The target is a DUF732 domain-containing protein from Paracoccaceae.

Target sequence: MILSFLKDDIMNKVVGIVAAAVVAAGGYFGAQALGLFGAKALSAEEISTVLESRAKEINDSGDLNYDSWSSLTSAVHMEKQLTVRGKSLLTADQLSGGPEGYMESRKGQAANFLCHDETMKAALAGGAKFVYQWSDANGETLGMFTATGANYCADAGY

Starting minibinder: QLSKEDQEHAAEIFKKVLRRAAKEKDLKLLRNAVRIFSDYLTREIIRSVLEDFLKELPPEDRKMKYIVENTISQLDYIKFPNQ

Predicted complex (target, then binder):
Amino acid sequence: MILSFLKDDIMNKVVGIVAAAVVAAGGYFGAQALGLFGAKALSAEEISTVLESRAKEINDSGDLNYDSWSSLTSAVHMEKQLTVRGKSLLTADQLSGGPEGYMESRKGQAANFLCHDETMKAALAGGAKFVYQWSDANGETLGMFTATGANYCADAGY
Amino acid sequence: QLSKEDQEHAAEIFKKVLRRAAKEKDLKLLRNAVRIFSDYLTREIIRSVLEDFLKELPPEDRKMKYIVENTISQLDYIKFPNQ
């Protein structure tokens, strides 16, 4: 409990520092930030650094709280791609609307995160690819989807 | 099944537990509270309480805000035991 709390607190501060640094750099450059902030694309090296940091956060936890019935359990980073494994704490028969509806909700969650985080938006613009794989409490596959492309956030309604 | 009065009382306790989770930044308490109270409260009451709680969270608590938003988005895709 205490060690888990301290680790979560440190990770929250690291994520916040990275996001603040990106916003501060944009604001520091003023007019450039307004014109470039939403269109800026990260380089391959910047994408790799951001995805590696996210993978480390997930892997260090092994059970990163995602919602009240799920967690992120592991991630694999390779170049511009992050593959994320999530686990439902519920079995498939405890879910309403079947796997299709469930996966649509998970797509919405990913879009909410990726498209409200300026760093992740910039990573998408630079060609980053996010693969999500979801399993139920028994380890059975619920589905997978990919979030990628400079138009991803616009297509998701952001 | 709880009476309407007992559900209202349980909802008030649920709100207090959520406020404690926010104050202590206790993500496990948040997760467990939602799961426990979902056995006693309807989907609609859980949604309403969580939506109000989300509005009360400080903007800098981004991790907790994402978890609450994700939890709200899942409410229609889980089976509530008594609905």

Every structure here was computed, and every verdict on binding comes from assessing those modelled interfaces, not from measurement.

The first step paired N70D with T71R and brought a large predicted loss. In the binder's fourth helix, N70 and T71 had hydrogen-bonded to the target's Y66 backbone and S68, respectively. The variant could not be placed reliably, perhaps because a new charge or arginine's bulk disrupted that close fit. The starting design remained the reference.

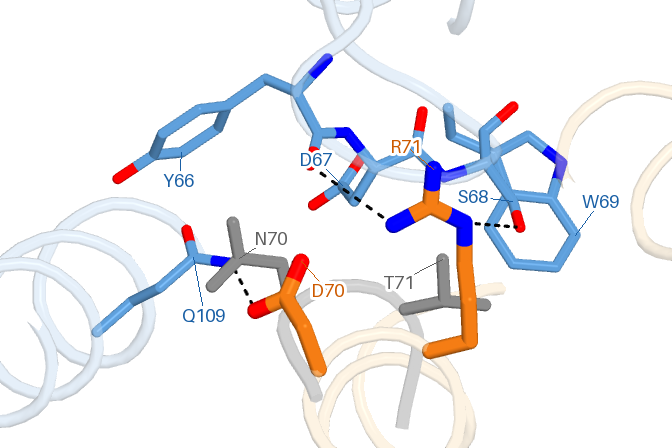
N70D and T71R near target Y66, S68 and W69, with old side chains gray, new ones orange and target residues blue. The close-ups each come from a single predicted structure, whose polar contacts are dashed; some don't hold up in repeat predictions, and the text doesn't count them.

K63S ranked better and became the reference. The binder's lysine had formed a salt bridge with target E57, while the serine found no lasting partner. R31, in the binder's second helix, gained contacts with target N65 and D67. That closer fit may have helped, and the salt bridge appeared dispensable.

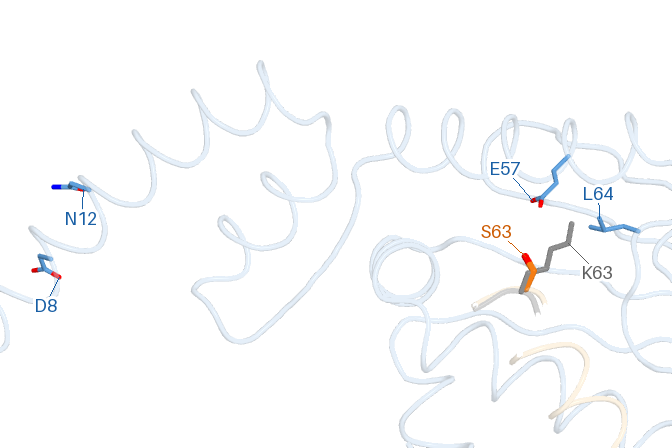
K63S with target E57 and L64.

R35E with I78A ranked far worse. The binder's R35 had lain against target S68, W69 and L89, and I78, in the loop after the fourth helix, against W69 and L90. No dependable pose emerged. Both swaps shortened side chains around the target's tryptophan and one reversed a charge, so either could have been responsible.

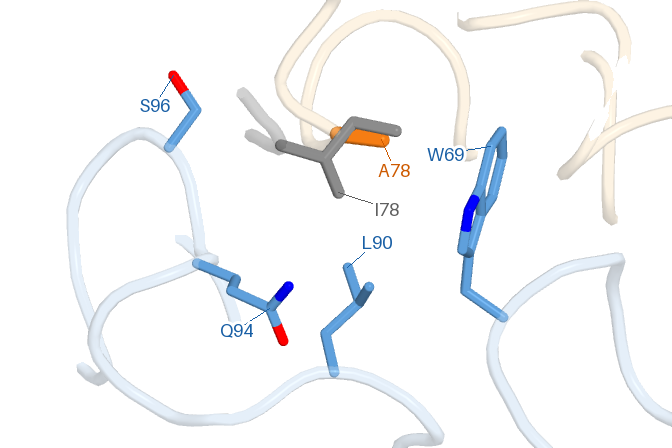
I78A with target W69 and L90.

With R31F, predicted affinity decreased. Arginine had hydrogen-bonded to target N65 and the backbone of D67 and S70. Phenylalanine lay along the same stretch but could not make those bonds, and the binder shifted, parting its Y66 from target F113. This polar edge seemed a poor home for an aromatic ring.

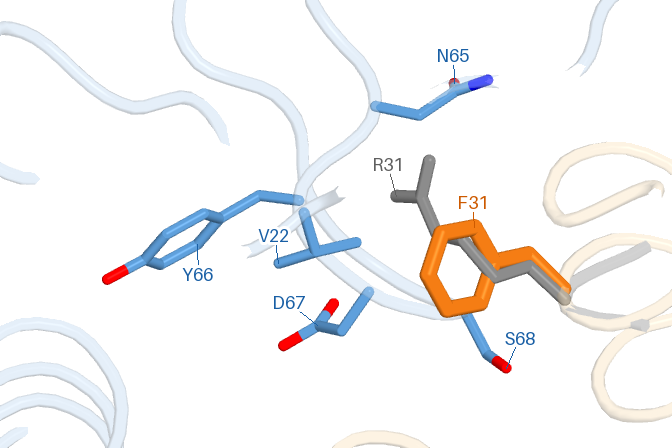
R31F near target N65, D67 and S68, with the old binder overlaid on the new pose.

R31K plus L75V also made a poorer predicted binder. Lysine preserved most of arginine's contacts, except the bond to the target's D67 backbone. In the fourth helix, the shorter valine only grazed target W69, which leucine had rested against. Either small retreat might explain the result.

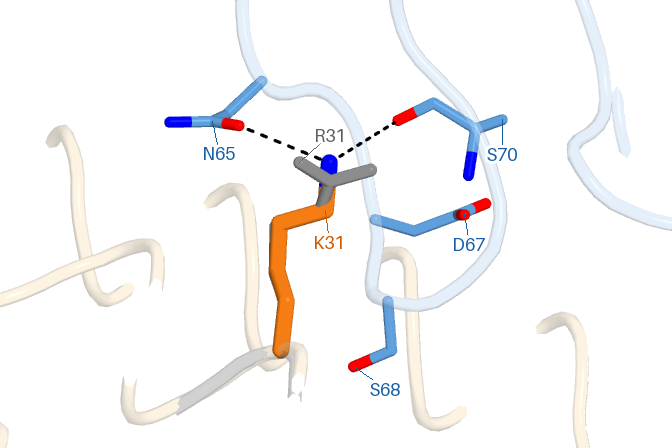
R31K near target N65, D67 and S70, with the old binder overlaid on the new pose.

Next came E69P and K79E, a large predicted loss. Proline gave up the hydrogen bond from binder E69 to target N112, and probably strained the fourth helix. In the loop, K79 had bonded to the backbone of target D93 and Q94 and lain along Q94 to S96, whereas glutamate held only a bond to S96.

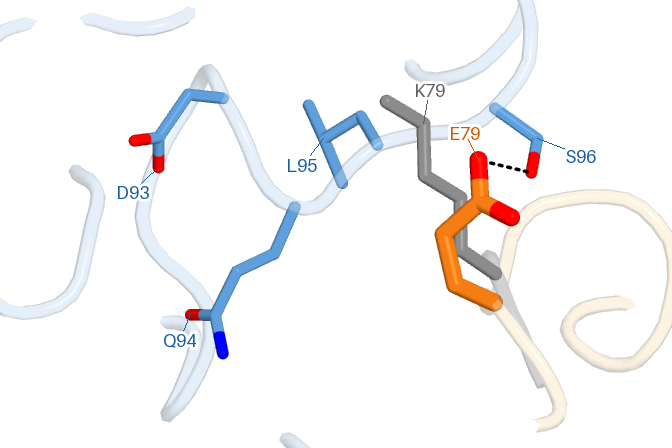
K79E with target D93, Q94, L95 and S96.

R31S together with I67L gave a predicted gain, and both were carried forward. Serine dropped arginine's hydrogen bonds and simply touched target S68. Leucine, in the fourth helix, kept isoleucine's contacts with target N65 and D67 but not Y66. These thinner contacts did not explain the gain, though leucine generally suits a helix better than isoleucine.

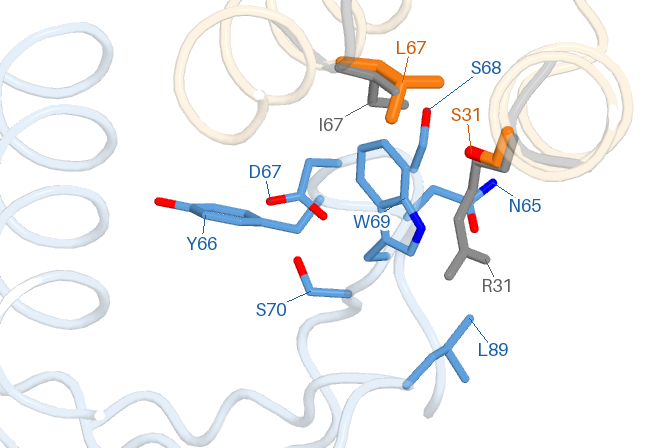
R31S and I67L near target N65, D67 and S68.

Predicted affinity fell sharply with Y66N and S73N, both in the fourth helix. The binder's Y66 ring had rested on target F113, which asparagine scarcely reached. N73 stayed in touch with target S105 and Q109, as serine had. The lost aromatic contact was the likelier cause, though the swaps were not separated.

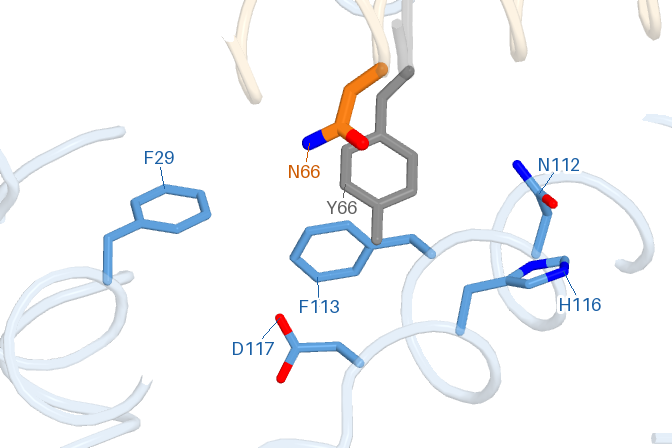
Y66N with target N112, F113 and H116.

S73Y and Q74M ranked better, making this pair part of the reference. Serine's hydrogen bonds gave way to a tyrosine lying across G108, Q109 and N112 on a target helix. Glutamine had touched target Y102 and bonded to S105, while methionine nestled among D67, W69, S105, R106 and Q109. The binder shifted, and its S31, S63 and Y66 gained hydrogen bonds to target N65, E57 and D117, respectively. Broader nonpolar contact plausibly outweighed the bonds surrendered.

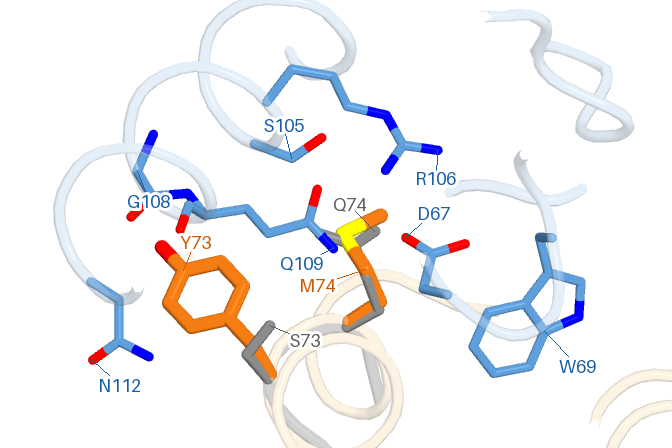
S73Y and Q74M near target W69, S105, Q109 and N112, with the old binder overlaid on the new pose.

R35Q with T71N was a much poorer predicted binder. Glutamine kept arginine's bond to the target's S68 backbone but lost its contacts with W69 and L89. Asparagine likewise kept threonine's bonds to S68 but left W69. Preserving hydrogen bonds was apparently not enough when the tryptophan lost its neighbors.

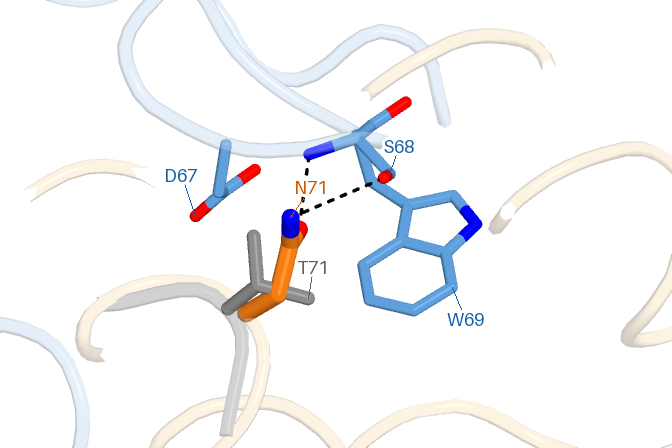
T71N near target D67, S68 and W69, with the old binder overlaid on the new pose.

Combining L67I with I78L produced a large predicted loss. Both residues kept their partners: target N65 and D67 for position 67, and W69 and L90 for position 78. Elsewhere, the binder's bonds to target N65, E57 and D117 disappeared, hinting that a change in branching had unsettled the fit.

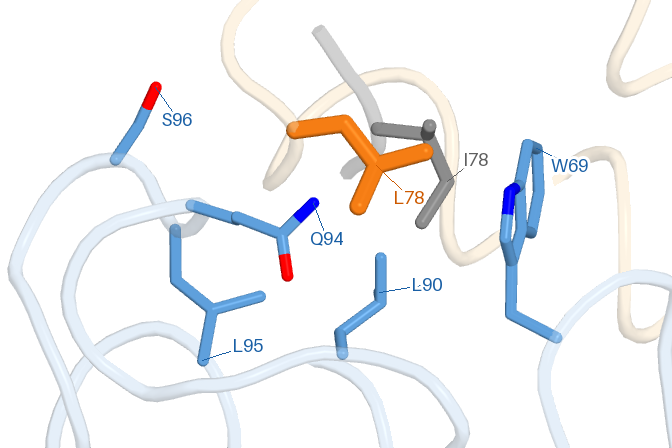
I78L with target W69, L90 and S96.

V34H and S38M, in the second helix, ranked far worse. Histidine kept valine's contacts with target S68 and W69 and added a hydrogen bond to S68, while methionine reached the W69 that serine had only brushed. However, binder S31 and T71 lost close contact with S68, so the larger side chains may have crowded the site.

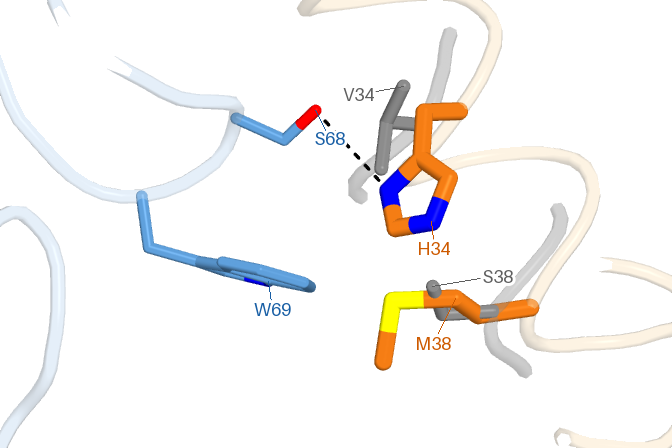
V34H and S38M with target S68 and W69.

R35Q paired with Y66R lowered predicted affinity. Glutamine touched target W69 this time but still missed L89. At binder position 66, arginine stayed against target F113 and traded tyrosine's bond to D117 for a salt bridge with E57. It also came near the target's positively charged R54, which may have offset that attraction.

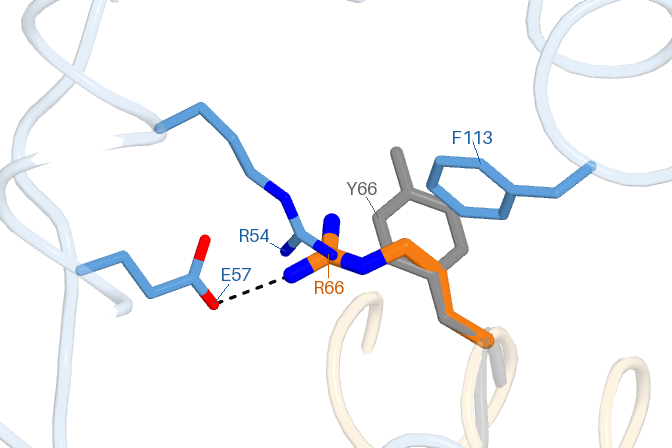
Y66R near target R54, E57 and F113, with the old binder overlaid on the new pose.

Y73N alone was a predicted loss. Asparagine hydrogen-bonded to target S105 and touched Q109, but did not reach G108 and N112 as tyrosine had. This suggested that the ring's broad cover of the target helix was worth more than a hydrogen bond.

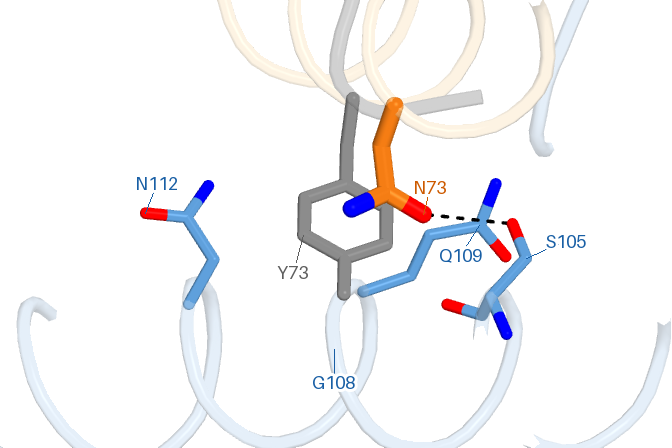
Y73N with target S105, G108, Q109 and N112.

L67I by itself ranked far worse, so it could have accounted for the earlier result with I78L. Isoleucine still met target N65 and D67, but binder M74 lost D67 and binder S63 lost its bond to E57. Branching next to the backbone may have altered how the helix sat.

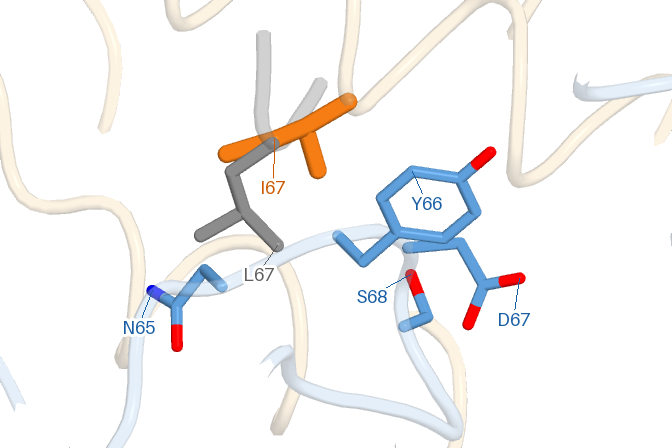
L67I with target N65, Y66 and D67.

Predicted affinity dropped steeply with L67M and D76G. Methionine retained leucine's partners, target N65 and D67, although binder M74 again lost D67. The binder's D76 had hardly reached target S96, and glycine made no stable contact. Glycine could have loosened the fourth helix, or methionine may have fitted less well than leucine.

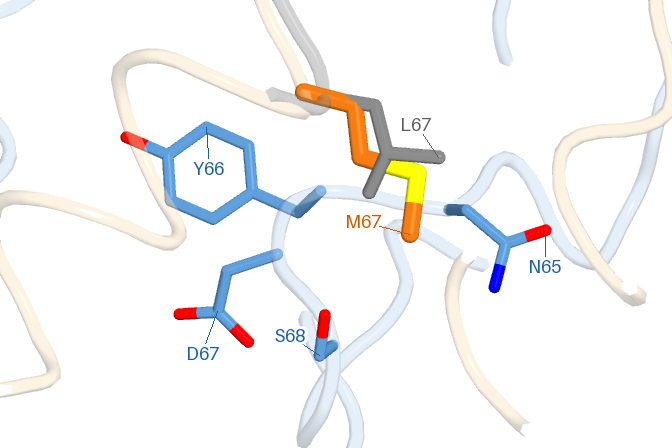
L67M with target N65, Y66 and D67.

L27T with Y73E gave a poorer predicted binder. In the second helix, threonine kept leucine's contact with target N65 and added a hydrogen bond. Glutamate lay against target S105 and Q109 but left G108 and N112 uncovered. That echoed Y73N and pointed to the missing ring, though L27T may have contributed.

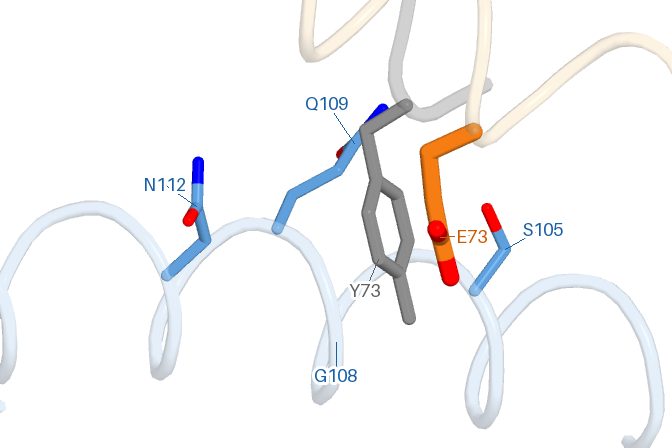
Y73E with target S105, G108, Q109 and N112.

T71F caused a large predicted loss. Threonine had hydrogen-bonded to both the side chain and backbone of target S68 while touching W69. With phenylalanine, the complex had no trustworthy pose, probably because the ring was too bulky and lacked threonine's hydroxyl.

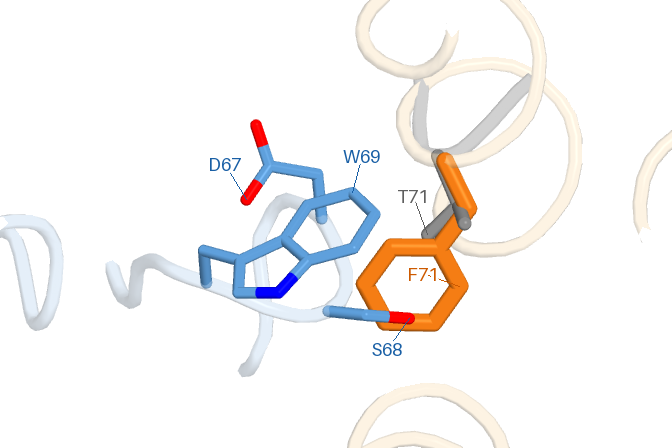
T71F near target D67, S68 and W69, with the variant overlaid on the earlier design's pose.

The best design carried R31S, K63S, I67L, S73Y and Q74M. It ranked far better than the start, and its interface was predicted with confidence.

Final sequence: QLSKEDQEHAAEIFKKVLRRAAKEKDLKLLSNAVRIFSDYLTREIIRSVLEDFLKELPPEDRSMKYLVENTIYMLDYIKFPNQ

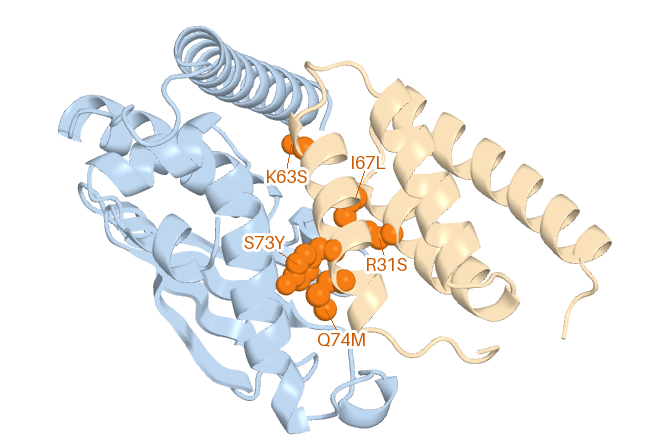
The whole final complex, with the target pale blue, the binder pale orange and side chains that differ from the start as orange spheres.

Against this target, the predictions favor a close fit along its N65 to W69 stretch. On the binder, that means a small hydroxyl-bearing threonine at 71 for target S68, and leucine rather than isoleucine at 67. Binder N70 bonds to the target's Y66 backbone, while V34, R35, M74 and I78 surround target W69, though these five were only changed in pairs.

The predictions also favor tyrosine at binder position 73, across the target's G108 to N112 helix, and probably at 66, against target F113. Serine serves at binder positions 31 and 63, and K79 holds the binder's loop along target Q94 to S96.

The changes to avoid, by these predictions, are aromatic rings at 31 or 71, shorter polar replacements for the tyrosines, and probably extra bulk at 34 and 38 or proline and glycine in the fourth helix. A new hydrogen bond or salt bridge was no guarantee of a predicted gain, and the shape of the fit often seemed to matter more.